The target is an Hpt domain protein from Pseudoalteromonas. Its binding site is mostly helical, with a hydrophobic patch flanked by acidic and polar side chains.

Here is the target sequence: MFNQTTVKQLEADVGKDVLGQLFAVFKSEATKLTEQIMAVTTLDNDAVRFSHSLKSCARSYGADQLGALAETLEAHAKNNDTAFFAERALLPEIHSATMAAIPIS

We start from this 86-residue minibinder: MSEEEKLREFIEENKDLIDEDYEEYKESPSAGLVGIKELAKKFFKKLGSEREGEKFLEYLEEKGFPDEHLEVFRAILDALIDRASQ

In silico complex, binder last:
Amino acid sequence: MFNQTTVKQLEADVGKDVLGQLFAVFKSEATKLTEQIMAVTTLDNDAVRFSHSLKSCARSYGADQLGALAETLEAHAKNNDTAFFAERALLPEIHSATMAAIPIS
Amino acid sequence: MSEEEKLREFIEENKDLIDEDYEEYKESPSAGLVGIKELAKKFFKKLGSEREGEKFLEYLEEKGFPDEHLEVFRAILDALIDRASQ
Repeated sequence: MFNQTTVKQLEADVGKDVLGQLFAVFKSEATKLTEQIMAVTTLDNDAVRFSHSLKSCARSYGADQLGALAETLEAHAKNNDTAFFAERALLPEIHSATMAAIPIS
Repeated sequence: MSEEEKLREFIEENKDLIDEDYEEYKESPSAGLVGIKELAKKFFKKLGSEREGEKFLEYLEEKGFPDEHLEVFRAILDALIDRASQ
């Protein structure tokens, strides 16, 4: 679930204690954004913003599968493409797997 | 060049990066925490001083960065300075 090069670089730069703090913030934010994306009913600026934010934090922490899904959702939201609603059905499972795989908590 | 002049120069030379980090924080606080790492590395290369680090943190605070980001910046800078002193 996590890109080990990204995680190892983060650990080398900030140390284990700060890395734990970073992942705690990531877990909280990714969970909130997942809830917000699942609550979307119209493809407006919020749908784009939530998807973009999830892509940003997921990639920063090496959660590449979550980031790839968020990028797809962002593209659908920007294009007003209702495929957004079909594709987001994958989000609860990918989010749950990503949270369980967090290397330090 | 004085350390105060170096700090002013650093801020001016890196204003775009600082603005980008602030916008990233607004979009995703957790992404912003990772993004501040690159700024801390650049700061260390230019100044490498705890004193000027605290002055720069005051600048970031005035710009609107939250305490959490400032703490991460400080932790990275302190670690880089400590490694250089060995």

The binder's second helix lies across target Leu10, Leu22, Val25 and Tyr61, with its first and fourth helices adding contacts. All the complexes are computer models, so structures and outcomes alike are predicted rather than measured.

## Variant 1

We begin with binder serine 30 to alanine and valine 72 to isoleucine. Ser30 sits against target Val25, Phe26 and Tyr61 and hydrogen-bonds to Glu29; Val72 touches target Leu22. With both mutations, the binder's hold is predicted to tighten.

Ala30 gives up the side-chain bond but keeps backbone bonds to target Glu29 and Tyr61, while Ile72 also reaches target Gln21. Either easier burial or extra packing may help. We carry both forward.

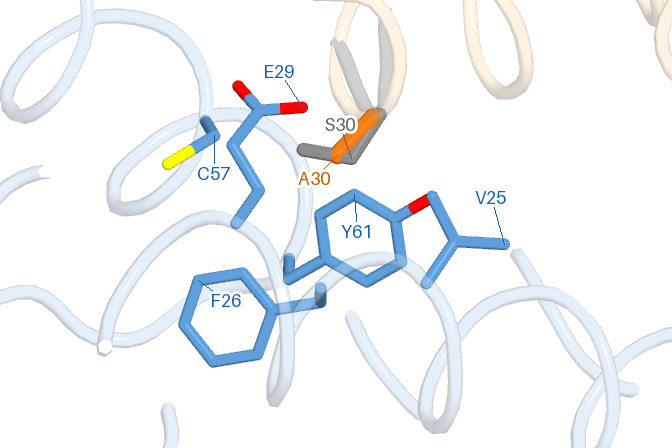
Serine 30 to alanine, old side chain in gray and new in orange, with target Val25, Phe26, Glu29 and Tyr61 in blue. In every panel, a dashed line is a polar contact in that particular model; only those that persist from model to model count as bonds in the text.

## Variant 2

Next come serine 28 to glutamate and aspartate 78 to histidine. Ser28, in a binder loop, hydrogen-bonds to target Glu29; Asp78 has no lasting contact. The predicted verdict is a much impaired binder.

Glu28 bonds to target Ser53 instead, and binder Glu27 loses its bonds to target His52 and Ser53. Repulsion from target Glu29 may shift the loop.

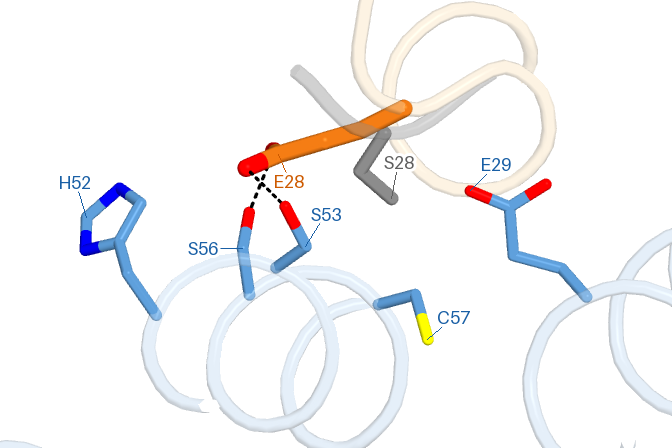
Serine 28 to glutamate, with target Glu29, His52 and Ser53.

## Variant 3

Now take alanine 31 to isoleucine and leucine 33 to phenylalanine, both in the second helix. Ala31 rests on target Ser56, and Leu33 on target Leu22 and Val25. The predicted outcome is a large loss of affinity.

No reliable bound arrangement emerges, so crowding by the larger side chains is only a guess.

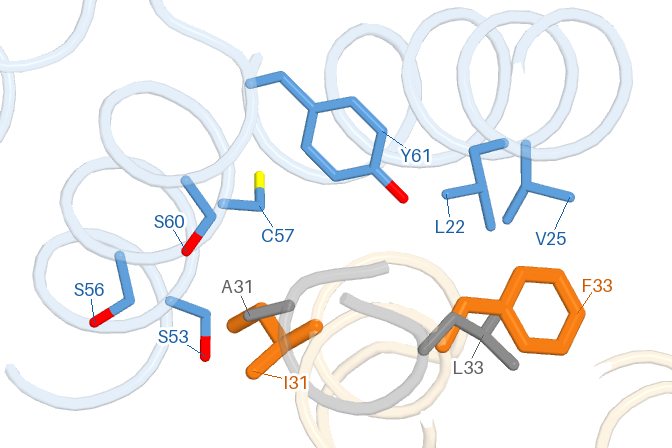
Alanine 31 to isoleucine and leucine 33 to phenylalanine, with target Leu22, Val25 and Ser56.

## Variant 4

Here alanine 31 to isoleucine, facing target Ser56, comes with isoleucine 76 to leucine, facing target Val14. With this pair, the hold is expected to loosen sharply.

Again the binder cannot be placed with confidence. The shared mutation suggests that position 31 has little room, though it is never tested alone.

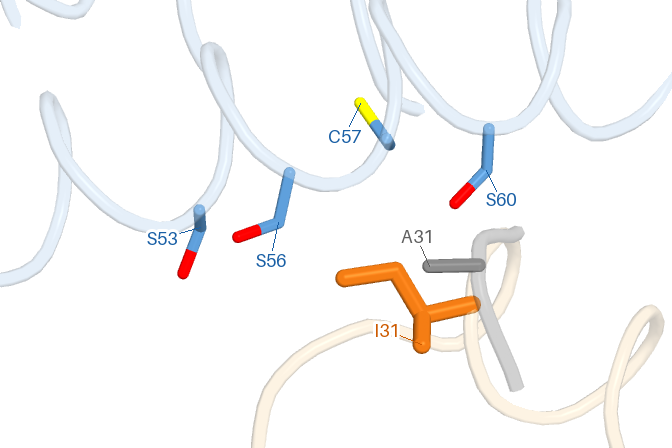
Alanine 31 to isoleucine, with target Ser53, Ser56, Cys57 and Ser60.

## Variant 5

Consider glutamate 38 to phenylalanine and alanine 79 to tyrosine. Glu38 lies near the like charge of target Asp13; Ala79, in the fourth helix, makes no steady contact. The computed verdict is a greatly improved binder.

Tyr79 covers target Asp13, Val14 and Gly15 and hydrogen-bonds to the backbone of target Ala12. Phe38 has no lasting partner, but removing the acid may relieve repulsion. Either could contribute, and both stay.

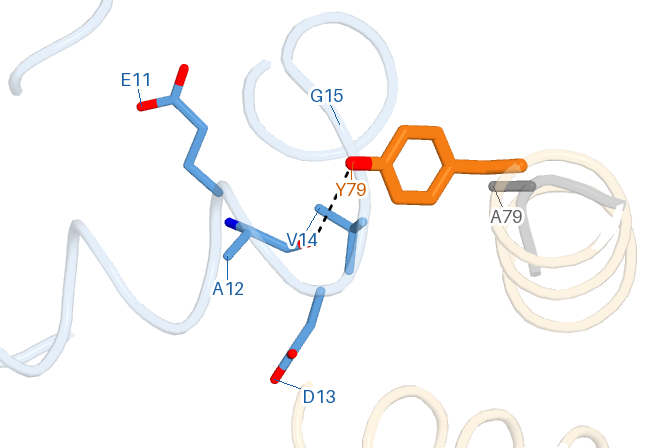
Alanine 79 to tyrosine, with target Ala12, Asp13, Val14 and Gly15.

## Variant 6

In the fourth helix, we have isoleucine 72 to glutamine and arginine 83 to leucine. Ile72 touches target Val18, Gln21 and Leu22; Arg83 bonds to the backbone of target Ala12. The prediction is lower affinity than the best design so far.

Gln72 trades that packing for a hydrogen bond to target Gln21, and Leu83 loses contact. One new bond probably cannot repay both losses.

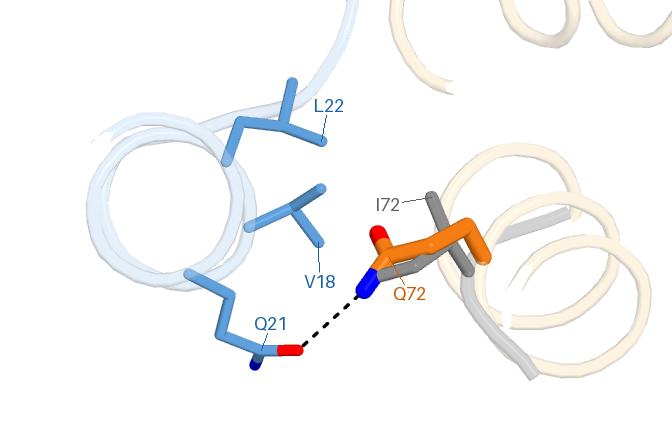
Isoleucine 72 to glutamine, with target Val18, Gln21 and Leu22.

## Variant 7

Next are tyrosine 25 to valine and valine 34 to methionine. Binder Tyr25 has no steady target contact, while Val34 meets target Leu10, Ser60 and Tyr61. With both present, the modelled hold tightens.

Met34 keeps target Leu10 and Tyr61, but binder Ala30 and Ile72 shed some packing. Flexible methionine may fit better, though the contacts don't explain the gain. Both mutations go forward.

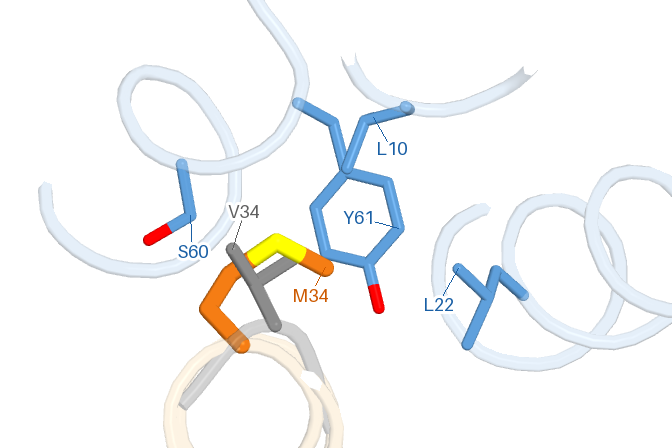
Valine 34 to methionine, with target Leu10, Leu22, Ser60 and Tyr61.

## Variant 8

Now we have leucine 33 to valine and lysine 41 to alanine. Leu33 lies against target Leu22 and Val25; Lys41 forms a salt bridge with target Asp13. The predicted verdict is a far weaker binder.

Val33 keeps its partners, but the bridge disappears, along with binder Glu27's hydrogen bonds and Ile72's contact with target Leu22. Lost charge pairing and a shorter side chain may both unsettle the binder.

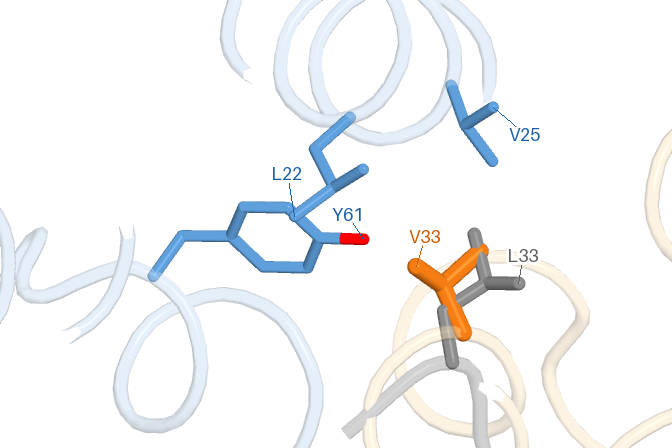
Leucine 33 to valine, with target Leu22, Val25 and Tyr61.

## Variant 9

This variant pairs glutamate 24 to arginine with leucine 33 to phenylalanine. Glu24 grazes target Ser56, and Leu33 meets target Leu22 and Val25. The expected outcome is a loss of affinity.

Arg24 finds no partner. Phe33 keeps leucine's neighbours, while target Val18 switches from binder Ile76 to Ile72, hinting that the ring shifts the packing.

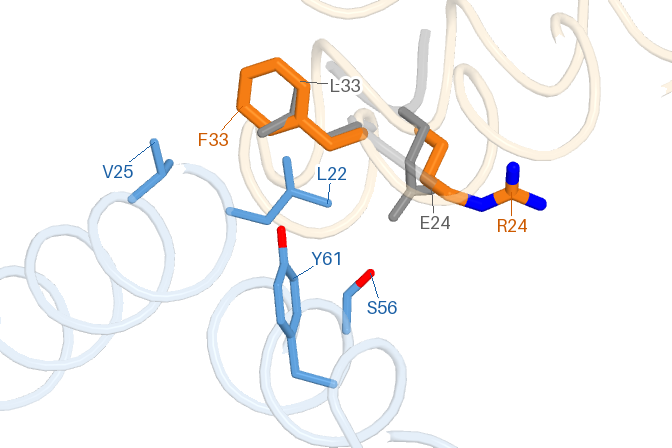
Leucine 33 to phenylalanine and glutamate 24 to arginine, with target Leu22, Val25 and Ser56.

## Variant 10

Take glutamate 27 to aspartate and serine 28 to alanine. Glu27, ending the first helix, bonds to target His52 and, through a backbone bond, Ser53; Ser28 bonds to target Glu29. With these mutations, the predicted hold loosens greatly.

Both new residues merely brush target Glu29. Aspartate is probably too short to reach the histidine, and alanine has no hydroxyl to offer.

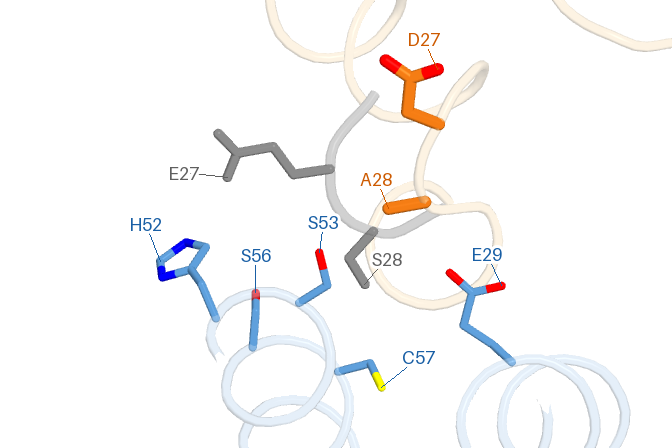
Glutamate 27 to aspartate and serine 28 to alanine, with target Glu29, His52 and Ser53.

## Variant 11

Next come proline 29 to phenylalanine and isoleucine 76 to valine. Binder Pro29 just skims target Glu29; Ile76 rests on target Val14 and Val18. The computed verdict is an impaired binder.

Phe29 gains packing against target Val25 and a backbone bond to target Glu29, but Val76 loses target Val18. That gap, or losing proline's rigidity at the helix start, may outweigh the gains.

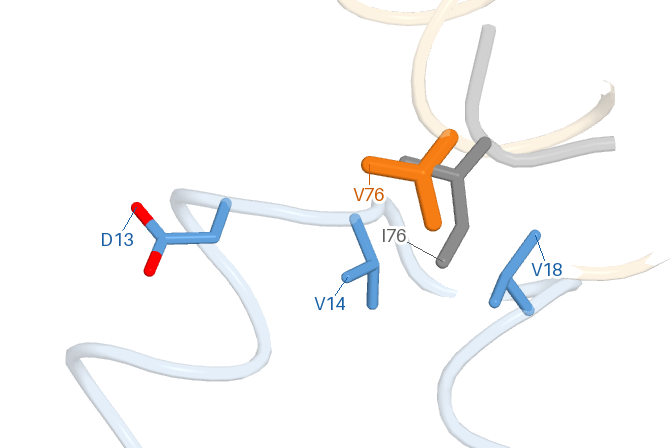
Isoleucine 76 to valine, with target Asp13, Val14 and Val18.

## Variant 12

Here are glutamate 68 to arginine and isoleucine 72 to leucine. Glu68 leans on target Val25, and Ile72 on target Leu22. The predicted outcome is reduced affinity.

Arg68 still meets target Val25, while Leu72 moves to target Gln21. Isoleucine's branching may suit the hydrophobic patch better, although the charge reversal could also matter.

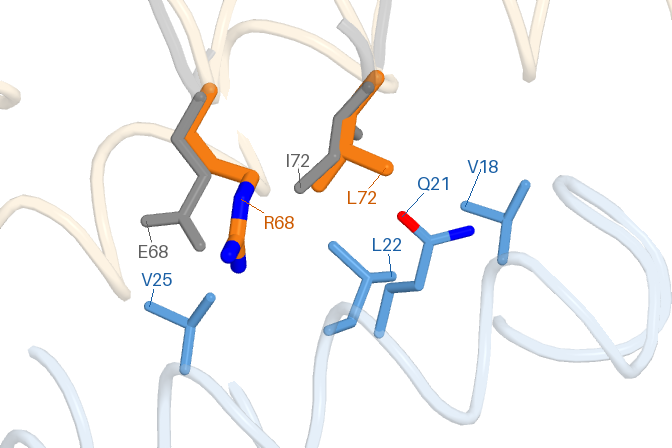
Isoleucine 72 to leucine and glutamate 68 to arginine, with target Gln21, Leu22 and Val25.

## Variant 13

Consider glutamate 27 to leucine and leucine 80 to phenylalanine. Glu27 bonds to target His52 and Ser53; Leu80 hardly reaches target Asp13. With both in place, the hold is predicted to weaken greatly.

Leu27 keeps the backbone bond but loses target His52. Phe80 remains marginal, and binder Lys41 loses some packing. The missing histidine bond seems the likeliest cause.

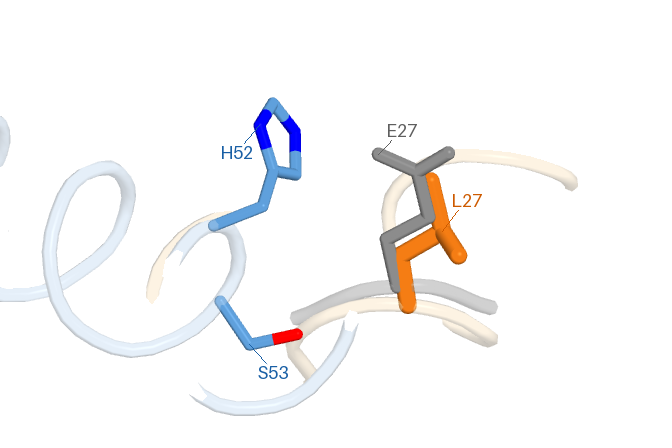
Glutamate 27 to leucine, with target His52 and Ser53.

## Variant 14

Now take glutamate 24 to leucine and serine 28 to arginine. Glu24 brushes target Ser56, and Ser28 bonds to target Glu29. The modelled verdict is a severely impaired binder.

Leu24 makes no lasting contact. Arg28 lies against target Glu29 and bonds to target Ser53, but binder Glu27 and Ala31 lose their partners. Since either charge at position 28 accompanies similar disruption, size may be the problem.

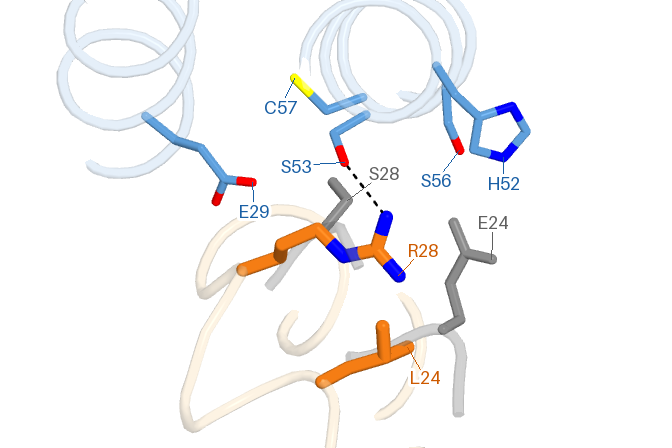
Serine 28 to arginine and glutamate 24 to leucine, with target Glu29, His52, Ser53 and Ser56.

## Variant 15

This pair is leucine 33 to isoleucine and lysine 37 to arginine. Leu33 touches target Leu22 and Val25; Lys37 lies along target Leu10 and Val14 and forms a salt bridge with Asp13. The prediction is a loss of affinity.

Both replacements keep their partners, yet binder Glu27 loses its bonds and Ile72 leaves target Leu22. Even conservative changes of shape may shift the whole binder.

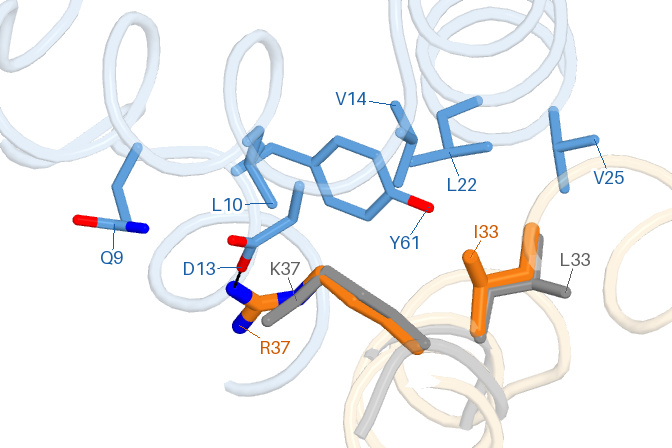
Lysine 37 to arginine and leucine 33 to isoleucine, with target Leu10, Asp13, Leu22 and Val25.

## Variant 16

Here alanine 30 to histidine joins lysine 37 to arginine. Ala30 nestles against target Val25, with backbone bonds to target Glu29 and Tyr61; Lys37 pairs with target Asp13. With these mutations, the expected hold loosens sharply.

Arg37 keeps the bridge. His30 reaches target Cys57 but loses the backbone bonds, and binder Glu27 and Ala31 lose their contacts. Histidine is probably too bulky for this spot.

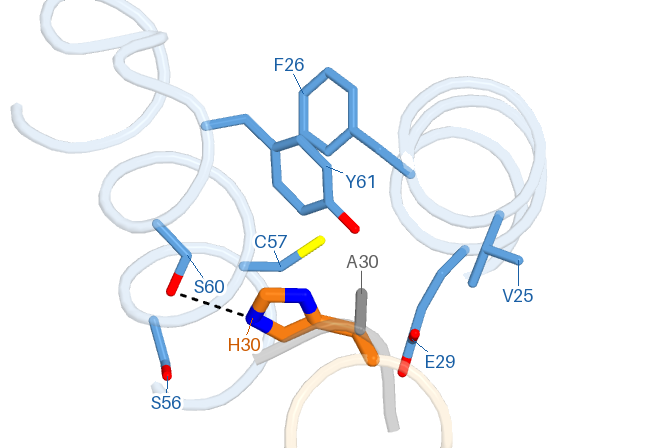
Alanine 30 to histidine, with target Val25, Glu29, Cys57 and Tyr61.

## What this target wants

The best design overall is variant 7, predicted to bind far better than the start. It carries the new binder residues Val25, Ala30, Met34, Phe38, Ile72 and Tyr79.

Here is its sequence: MSEEEKLREFIEENKDLIDEDYEEVKESPAAGLMGIKFLAKKFFKKLGSEREGEKFLEYLEEKGFPDEHLEIFRAILDYLIDRASQ

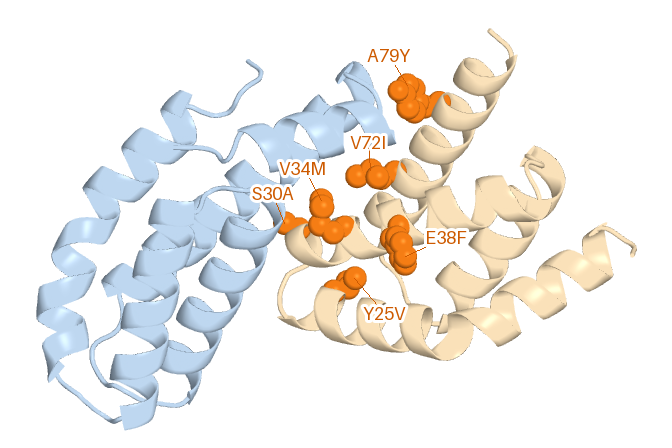
The final complex, with the target pale blue, the binder pale orange and side chains that differ from the start as orange spheres.

The mutations come in pairs, so lessons about single positions remain inferences. Where the binder's first two helices meet, the predictions favor glutamate at 27 to reach target His52, serine at 28 for target Glu29, and small alanines at 30 and 31.

Across the hydrophobic patch, they favor binder Leu33 and Ile72 against target Leu22, Met34 against target Leu10 and Tyr61, and Ile76 against target Val14 and Val18. Around target Asp13, they favor binder lysines at 37 and 41 and no acid at 38, with Tyr79 and Arg83 bonding to the neighbouring target backbone.

They argue against bulk at binder positions 28, 30 and 31, against reshaping Leu33, and against trading hydrophobic packing for a polar contact. Above all, they favor keeping the bond from binder Glu27 to target His52, since every variant that loses it is predicted to bind more weakly.